Mutating an antibody Fv against a RelE/ParE family toxin

The target is a type II toxin-antitoxin system RelE/ParE family toxin from Bacteroidota.

Target sequence: MRVNWSKAALSQLEKALDFISGQGFIDYAIEVEDGIVSRIENLPENYNIYPIDKYKNGNDGSFRAFEFNEYRVSYRIKKSEIKILRIRHTSRKPLNY

Starting Fv, with heavy (HC) and light (LC) chains each numbered sequentially: VH: QVQLVQSGAEVKKPGSSVKVSCKASGGTFRKYEYSWVRQAPGQGLEWMGGIILRFGVENYAQKFQGRVTITADESTSTAYMELSSLRSEDTAVYYCARMSPVRLESDFWGQGTLVTVSS VL: DIQMTQSPSSLSASVGDRVTITCRASQSVSYRLNWYQQKPGKAPKLLIYAASRLSSGVPSRFSGSGSGTDFTLTISSLQPEDFATYYCQQDRLLSWTFGQGTKVEIK

Structure prediction before any mutation:
């Protein structure tokens, strides 16, 4: 099972890290990146450990999310892949999708 | 300790292809970005493209789109760069480099591979 | 693609001189700007990352500044071992661009 990132998720991760390090917190930016990416890397082996994404309309159970250091990562479990859909700061108003 | 060991120098004819290898030792191979950068004699550094295994992505500089293919073999901890339809202006030293995708770490570079394209 | 333009293309300076190299991006790269040193026959070596942070083992006479589109590498007191070519590089996820380089020659 492969992990595939949407362009939106990659852009959102980059923007999050730009914001953190632009505030002068480069060590924290590294921590956030490593924590998010390592959890995503473990999804092929542990894709069911995180809850169903409550912001996904019509969720058939395949859309899940986890939170790390104030970032919410949304992903979808498909037969042969795990797709990373979005990465958003938890202080932003939630968006259904 | 991280080391990047590249394949040896090659002499190629115009119109052929070359595939350069970059074997990584130390660390977790799939964790990092592996980029390819070339340098023609007397010229500057030119990024060709890269691959991040843990993101499942690869990307190429626009100049090389359609001619370059970057791959990796996790079982051998080896990255590859293949350049097709070689021309004399492709004569260069080809470097592989390992960097963090959002990097705030030290860089590591291979020793370089001279590819000479001549008839 | 983001284009990176260095200035000057080359310079000659004496030991002890303050040397300044500039790099301009065609669009903002925020702090994602690195500086490399390359000596003849060798692979490039990272000097500065995140616009202003000194890489491990790099002498304190090297410094970087700037954000957005305009960046500067400064060598406060040029040493004989600083004879090299210097490159700026914008640093995005799988979207890199090098400047054309600045050759520093010591008289």
């Amino acid at each position: 099972m492969r992990v595939n990132w949407s362009k939106a998720a990659l852009s959102q991760l980059e923007k999050a890290l730009d914001f953190i390090s632009g505030q002068g917190f480069i060590d924290y930016a590294i921590e956030v990146e490593d924590g998010i990416v390592s959890r995503i890397e473990n999804l092929p082996e542990n894709y069911n450990i995180y809850p169903i994404d409550k912001y996904k309309n019509g969720n058939d159970g395949s859309f899940r999310a986890f939170e790390f250091n104030e970032y919410r990562v949304s992903y979808r479990i498909k037969k042969s892949e795990i797709k990373i859909l979005r990465i958003r700061h938890t202080s932003r108003k939630p968006l259904n999708y | 300790q991280v080391q990047l060991v590249q394949s040896g120098a090659e002499v190629k004819k115009p119109g052929s292809s070359v595939k350069v290898s970059c074997k990584a030792s130390g660390g977790t191979f799939r964790k990092y970005e592996y980029s390819w950068v070339r340098q023609a004699p007397g010229q500057g550094l030119e990024w060709m493209g890269g691959i991040i295994l843990r993101f499942g992505v690869e990307n190429y500089a626009q100049k090389f789109q359609g001619r370059v293919t970057i791959t990796a073999d996790e079982s051998t901890s080896t990255a590859y760069m293949e350049l097709s339809s070689l021309r004399s202006e492709d004569t260069a030293v080809y470097y592989c480099a390992r960097m963090s995708p959002v990097r705030l770490e030290s860089d590591f570079w291979g020793q370089g591979t001279l590819v000479t394209v001549s008839s | 693609d983001i284009q990176m333009t260095q200035s000057p293309s080359s310079l000659s300076a004496s030991v002890g001189d303050r040397v300044t190299i500039t790099c301009r991006a065609s669009q903002s790269v925020s702090y994602r700007l690195n500086w490399y040193q390359q000596k003849p026959g060798k692979a490039p070596k990272l000097l500065i990352y995140a616009a202003s942070r000194l890489s491990s083992g790099v002498p304190s006479r090297f410094s970087g500044s700037g954000s957005g589109t305009d960046f500067t590498l400064t060598i406060s007191s040029l040493q004989p071992e600083d004879f090299a070519t210097y490159y700026c590089q914008q640093d995005r996820l799988l979207s890199w661009t090098f400047g054309q380089g600045t050759k520093v020659e010591i008289k």

All structures and binding effects here come from computation rather than measurement.

Candidate 1. If HC F55S + LC R92E is applied to the starting design, binding is predicted to go down. HC F55 sits against target W5, L10 and V37, and LC R92 forms a salt bridge with target E14. The variant cannot be placed reliably, so its contacts are unknown. Removing a ring from a hydrophobic patch and putting an acid beside an acid are both plausible costs.

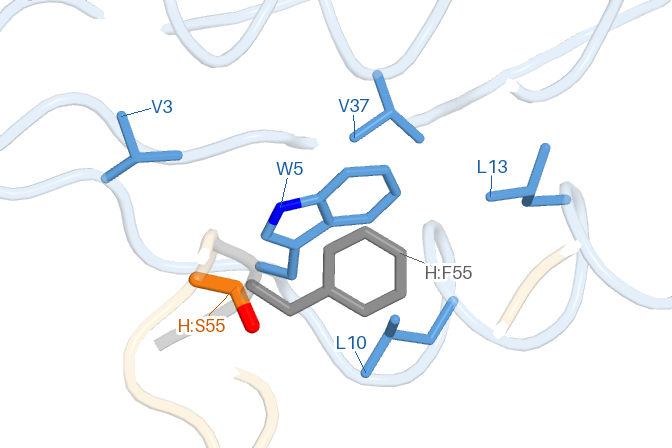
HC F55S overlaid on the earlier pose near target W5, L10 and V37, with the old side chain gray, the new one orange and target residues blue. Throughout, dashed lines are the polar contacts of just the one model drawn; some don't hold up in repeat predictions, and the text doesn't count them.

Candidate 2. In the model, HC V102K + LC R53Y behaves much like the current lead, still the starting design. HC K102 contacts target D34 where the valine met E33. LC Y53 keeps the arginine's packing against target I26 and adds a hydrogen bond to D27. These contacts bring no net benefit, and neither mutation is kept.

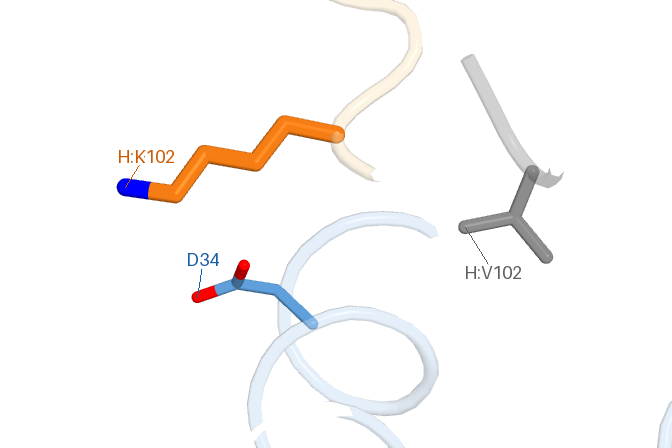
HC V102K beside target D34, with the old binder overlaid on the new pose.

Candidate 3. HC L104K + LC R53K seems inconsequential for predicted binding. Neither leucine nor lysine at HC 104 holds a lasting contact, while LC 53 trades packing against target I26 for a salt bridge with D27. Both positions appear tolerant, and the current lead stays.

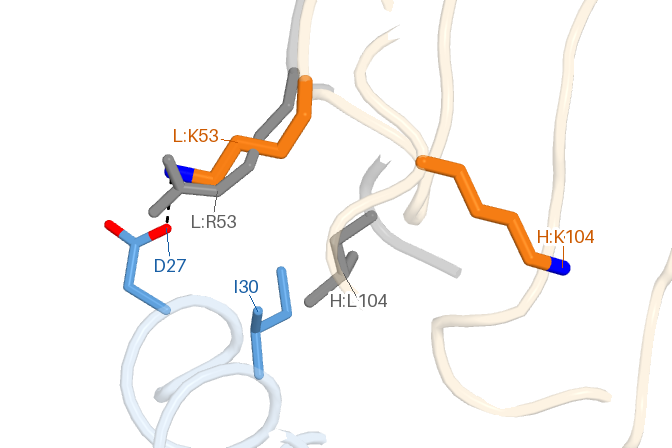
LC R53K + HC L104K near target D27 and I30, with the old binder overlaid on the new pose.

Candidate 4. With HC V102A + LC R32H, binding is expected to fall. Alanine shortens a side chain that rests on target E33, and the mostly neutral histidine replaces an arginine paired with target D18. Either could hurt, but no dependable pose emerges to show what happens. Both are dropped.

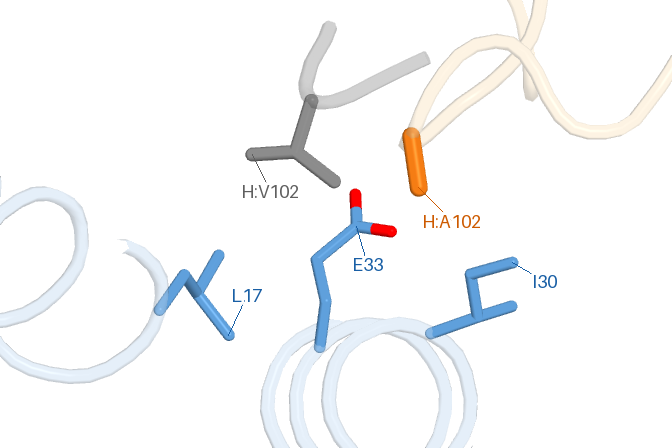
HC V102A overlaid on the earlier pose near target L17, I30 and E33.

Candidate 5. HC R54I + HC P101F is modelled as an improved binder and becomes the current lead. In CDR-H3, HC P101 only grazes target E33, whereas phenylalanine lies against L13, L17 and E33. HC I54 retains packing with target V37 and E41 but gives up the E41 salt bridge. LC L93 also picks up target L10. Covering the target's helical leucines with a ring is a likely source of the gain, though neither mutation is tested alone.

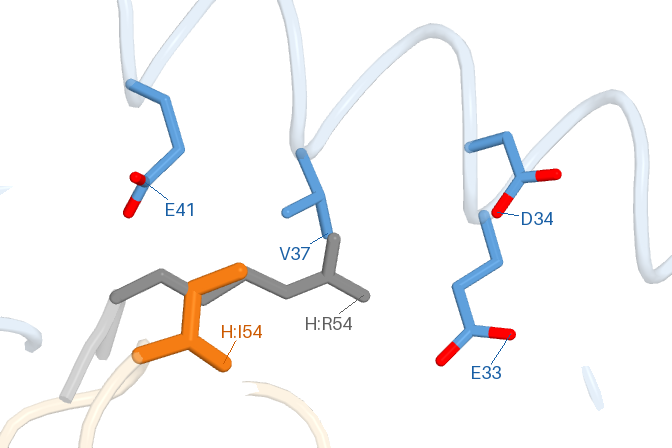
HC R54I with target E33, D34, V37 and E41.

Candidate 6. Placed in the current lead, HC F55L + LC L93V appears unfavorable to predicted binding. HC F55 spans target W5, L10, L13 and V37, but leucine reaches only W5. LC L93 packs against target L10 and E14, with a backbone hydrogen bond to E14, while valine merely brushes E14. HC V57 loses target L10 too. The smaller side chains probably leave the hydrophobic patch poorly covered, and neither is kept.

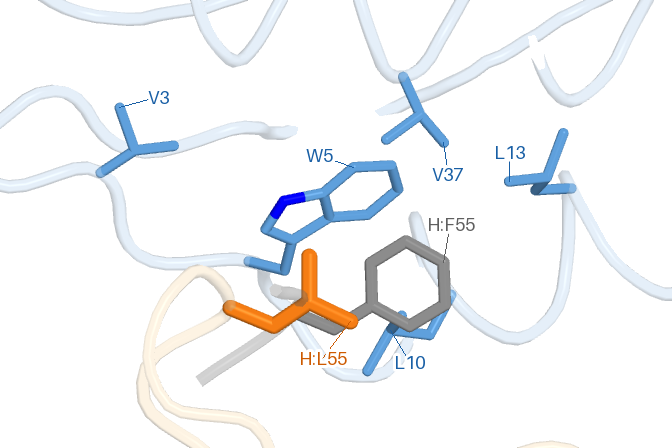
HC F55L with target W5, L10, L13 and V37.

Candidate 7. If HC S100R + LC R92S is applied, computed binding goes up. HC S100 has no stable partner, but arginine there forms salt bridges with target E33 and D34, and HC V102 gains a backbone hydrogen bond to E33. LC S92 gives up the salt bridge to target E14. Pairing with the adjacent acids plausibly outweighs that loss. Both mutations carry forward.

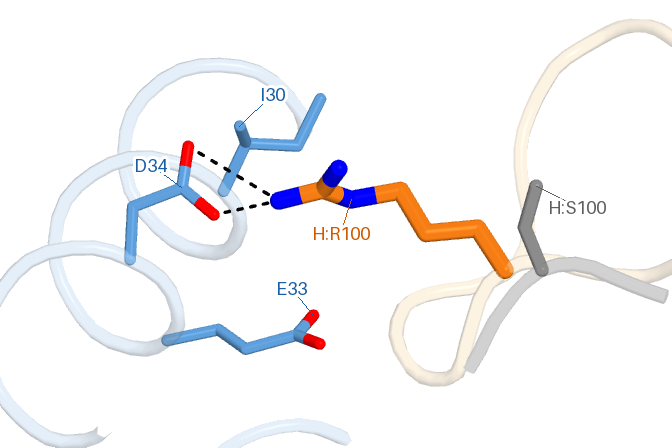
HC S100R with target I30, E33 and D34.

Candidate 8. HC I54R + LC L94F behaves as a better binder in the prediction and becomes the current lead. The restored HC R54 still meets target V37, but now pairs with E33 and D34 instead of E41. LC F94 reaches target L10, where the leucine had no consistent contact.

Elsewhere, HC F55 gains packing with target V37 and HC R100 with I30, and LC Y31 hydrogen-bonds to the backbone of target D18. HC V102 loses its hydrogen bond, and LC R53 leaves target I26. Added charge pairing and added hydrophobic contact may both contribute.

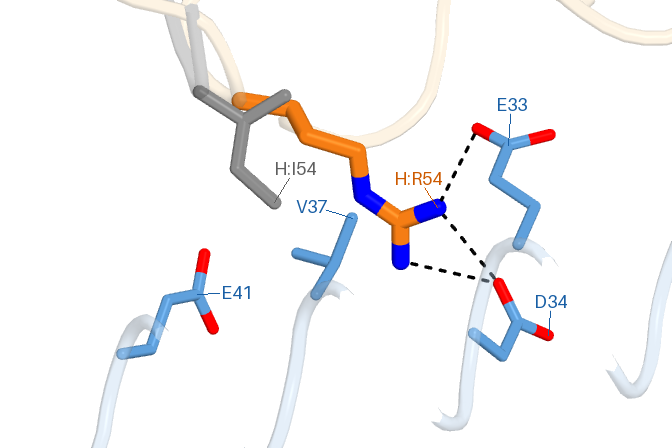
HC I54R with target E33, D34, V37 and E41.

Candidate 9. On its own, HC F55Y seems favorable to predicted binding and is kept. Tyrosine preserves the ring's contacts with target W5, L10, L13 and V37 and adds a hydrogen bond to E33. Its hydroxyl probably suits a site where a hydrophobic patch borders an acid. The gain comes even though LC Y31 loses its bond to target D18 and LC F94 leaves L10, suggesting that neither contact is essential.

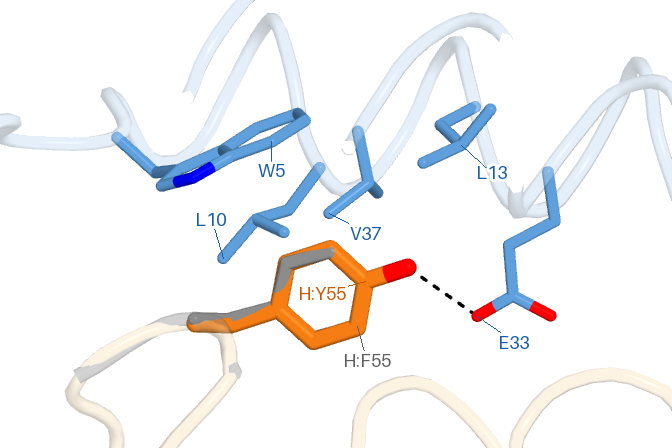
HC F55Y with target W5, L10, L13, E33 and V37.

Candidate 10. If HC Y55M + LC R53Y is introduced, binding is predicted to drop sharply. HC M55 packs against target W5 and makes a backbone hydrogen bond to it, but loses L10, L13, V37 and E33. LC 53 loses its hydrogen bond to the backbone of target S21 and only skims G24. HC R54 switches from target E33 to E41. Since LC R53Y was tolerated in candidate 2, albeit in another background, the missing HC ring is the likelier cause. The current lead stands.

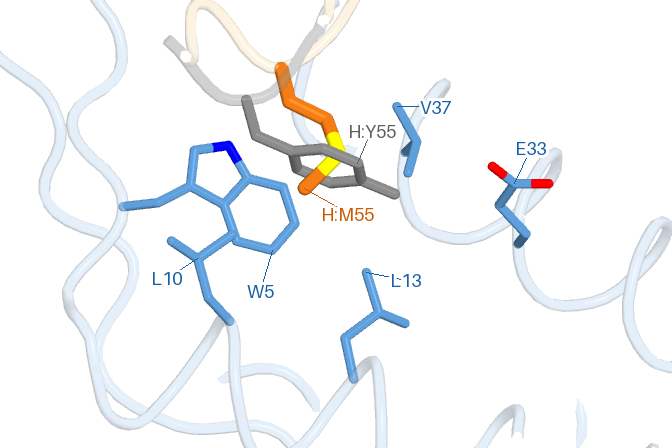
HC Y55M with target W5, L10, L13, E33 and V37.

Candidate 11. HC Y55I + HC V102I is modelled as a severely compromised binder. HC I55 holds target W5 and L10 but loses L13, V37 and the bond to E33. HC I102 keeps target L17, A29 and E33 but loses I30. HC R54 again moves from target E33 to E41, HC F101 leaves target E14, and LC R53 loses target S21. The result fits an aliphatic residue being a poor substitute for the ring, although HC V102I may share the cost. Both are discarded.

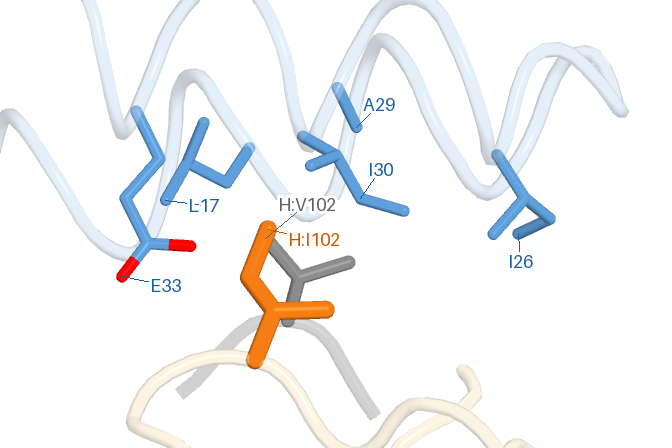
HC V102I with target L17, A29, I30 and E33.

Candidate 12. In the current lead, LC R32K + LC L93N looks unfavorable to computed binding. LC K32 keeps the arginine's salt bridges with target E14 and D18 but no longer packs against D18. LC L93 covers target L10, S11 and E14, whereas the polar asparagine scarcely reaches E14 and lacks the backbone hydrogen bond. CDR-H3 contacts also shift: HC V102 leaves target A29, I30 and E33 for E14, and HC L104 takes over A29 and I30. Lost packing is a reasonable explanation, and the pair is set aside.

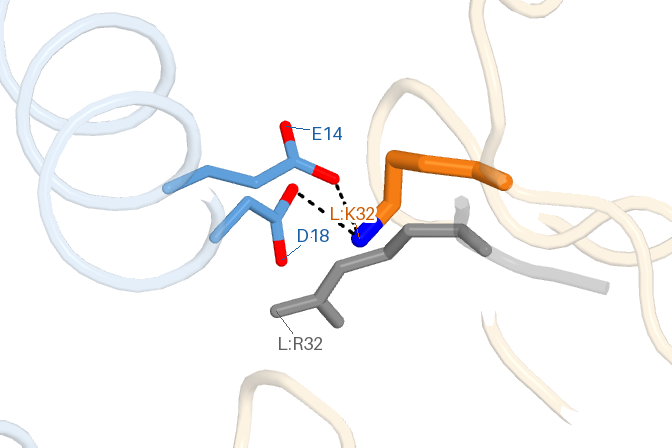
LC R32K with target E14 and D18.

Candidate 13. With LC R32D + LC L93N, binding is expected to go down. LC D32 puts a negative charge near target E14 and D18 in place of the salt bridges. LC N93 again makes only glancing contact with target E14, and the same CDR-H3 shift appears. Repulsion is a plausible cost, but the decline occurs with either charge at LC 32, so the shared LC L93N or the loss of arginine's packing may matter too. Neither mutation is kept.

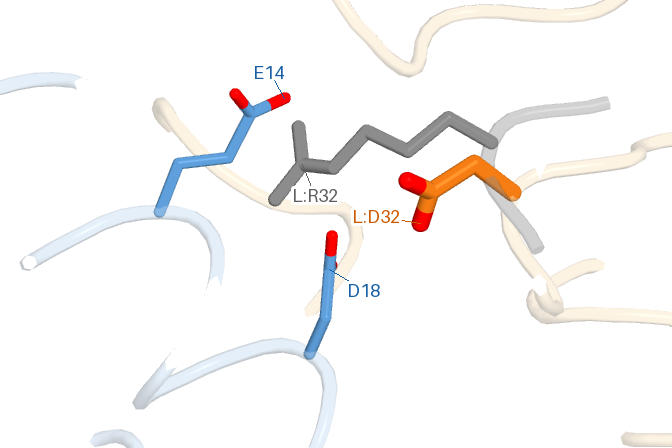
LC R32D with target E14 and D18.

Candidate 14. HC Y55P + HC F101Y behaves as a much weaker binder in the model. The Fv adopts a different pose, in which HC P55 has lost the tyrosine's contacts and just grazes target N4. HC Y101 meets target V37 instead of L13, E14, L17 and E33. Proline removes the aromatic ring and may distort CDR-H2, but the separate effect of HC F101Y cannot be read from this pair. The current lead is unchanged.

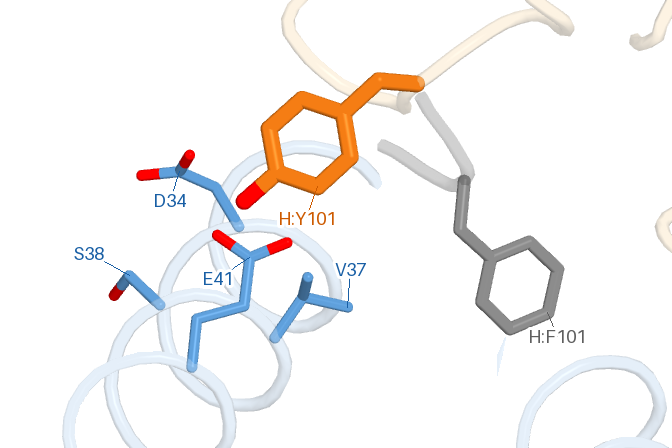
HC F101Y near target D34, V37, S38 and E41, with the old binder overlaid on the new pose.

Candidate 15. LC S55A seems to make no difference to predicted binding. Neither serine nor alanine at this CDR-L2 position stays in contact with the target, which fits the flat result. The mutation is not adopted.

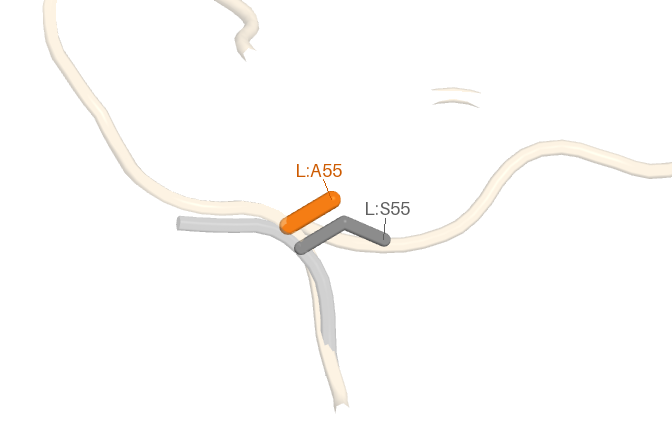
LC S55A, with no target residue close enough to draw.

The best design overall is candidate 9. It carries HC F55Y + HC S100R + HC P101F + LC R92S + LC L94F, with HC 54 back at its original arginine. It is predicted to bind far better than the starting design, and its interface is modelled with confidence.

Final sequence: VH: QVQLVQSGAEVKKPGSSVKVSCKASGGTFRKYEYSWVRQAPGQGLEWMGGIILRYGVENYAQKFQGRVTITADESTSTAYMELSSLRSEDTAVYYCARMRFVRLESDFWGQGTLVTVSS VL: DIQMTQSPSSLSASVGDRVTITCRASQSVSYRLNWYQQKPGKAPKLLIYAASRLSSGVPSRFSGSGSGTDFTLTISSLQPEDFATYYCQQDSLFSWTFGQGTKVEIK

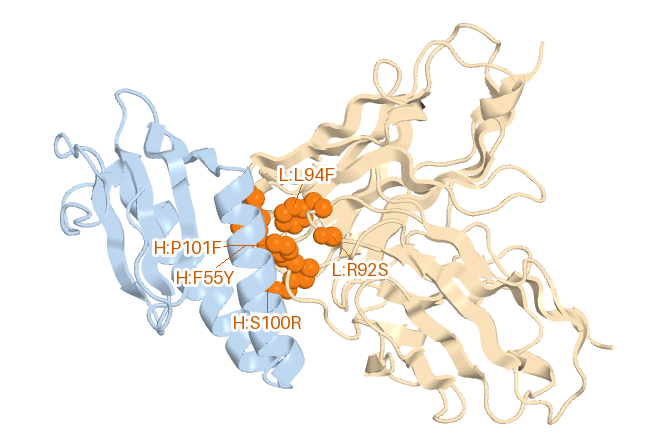
The final complex, with the target pale blue, the binder pale orange and side chains that differ from the start shown as orange spheres.

The predictions favor aromatic rings on this target's hydrophobic surface. HC 55 does best as tyrosine, covering target W5, L10, L13 and V37 while bonding to E33, and this is the only gain isolated to a single mutation. Phenylalanine at HC 101 covers target L13 and L17. Valine at HC 102 and leucine at LC 93 extend the packing toward target I30 and L10, respectively.

Around that core, the predictions favor positive side chains facing the target's acids: HC R54 and HC R100 at E33 and D34, HC K31 at D34, HC R30 at E41, and LC R32 at E14 and D18. Not every salt bridge appears necessary, since the best design has serine at LC 92, hydrogen-bonded to target E14. Changes at LC 53, LC 55 and HC 104 show no predicted benefit. With the caution that the evidence comes from paired mutations, the changes to avoid are a nonaromatic residue at HC 55, a smaller or polar residue at LC 93, replacement of LC R32, and an acid facing target E14 or D18.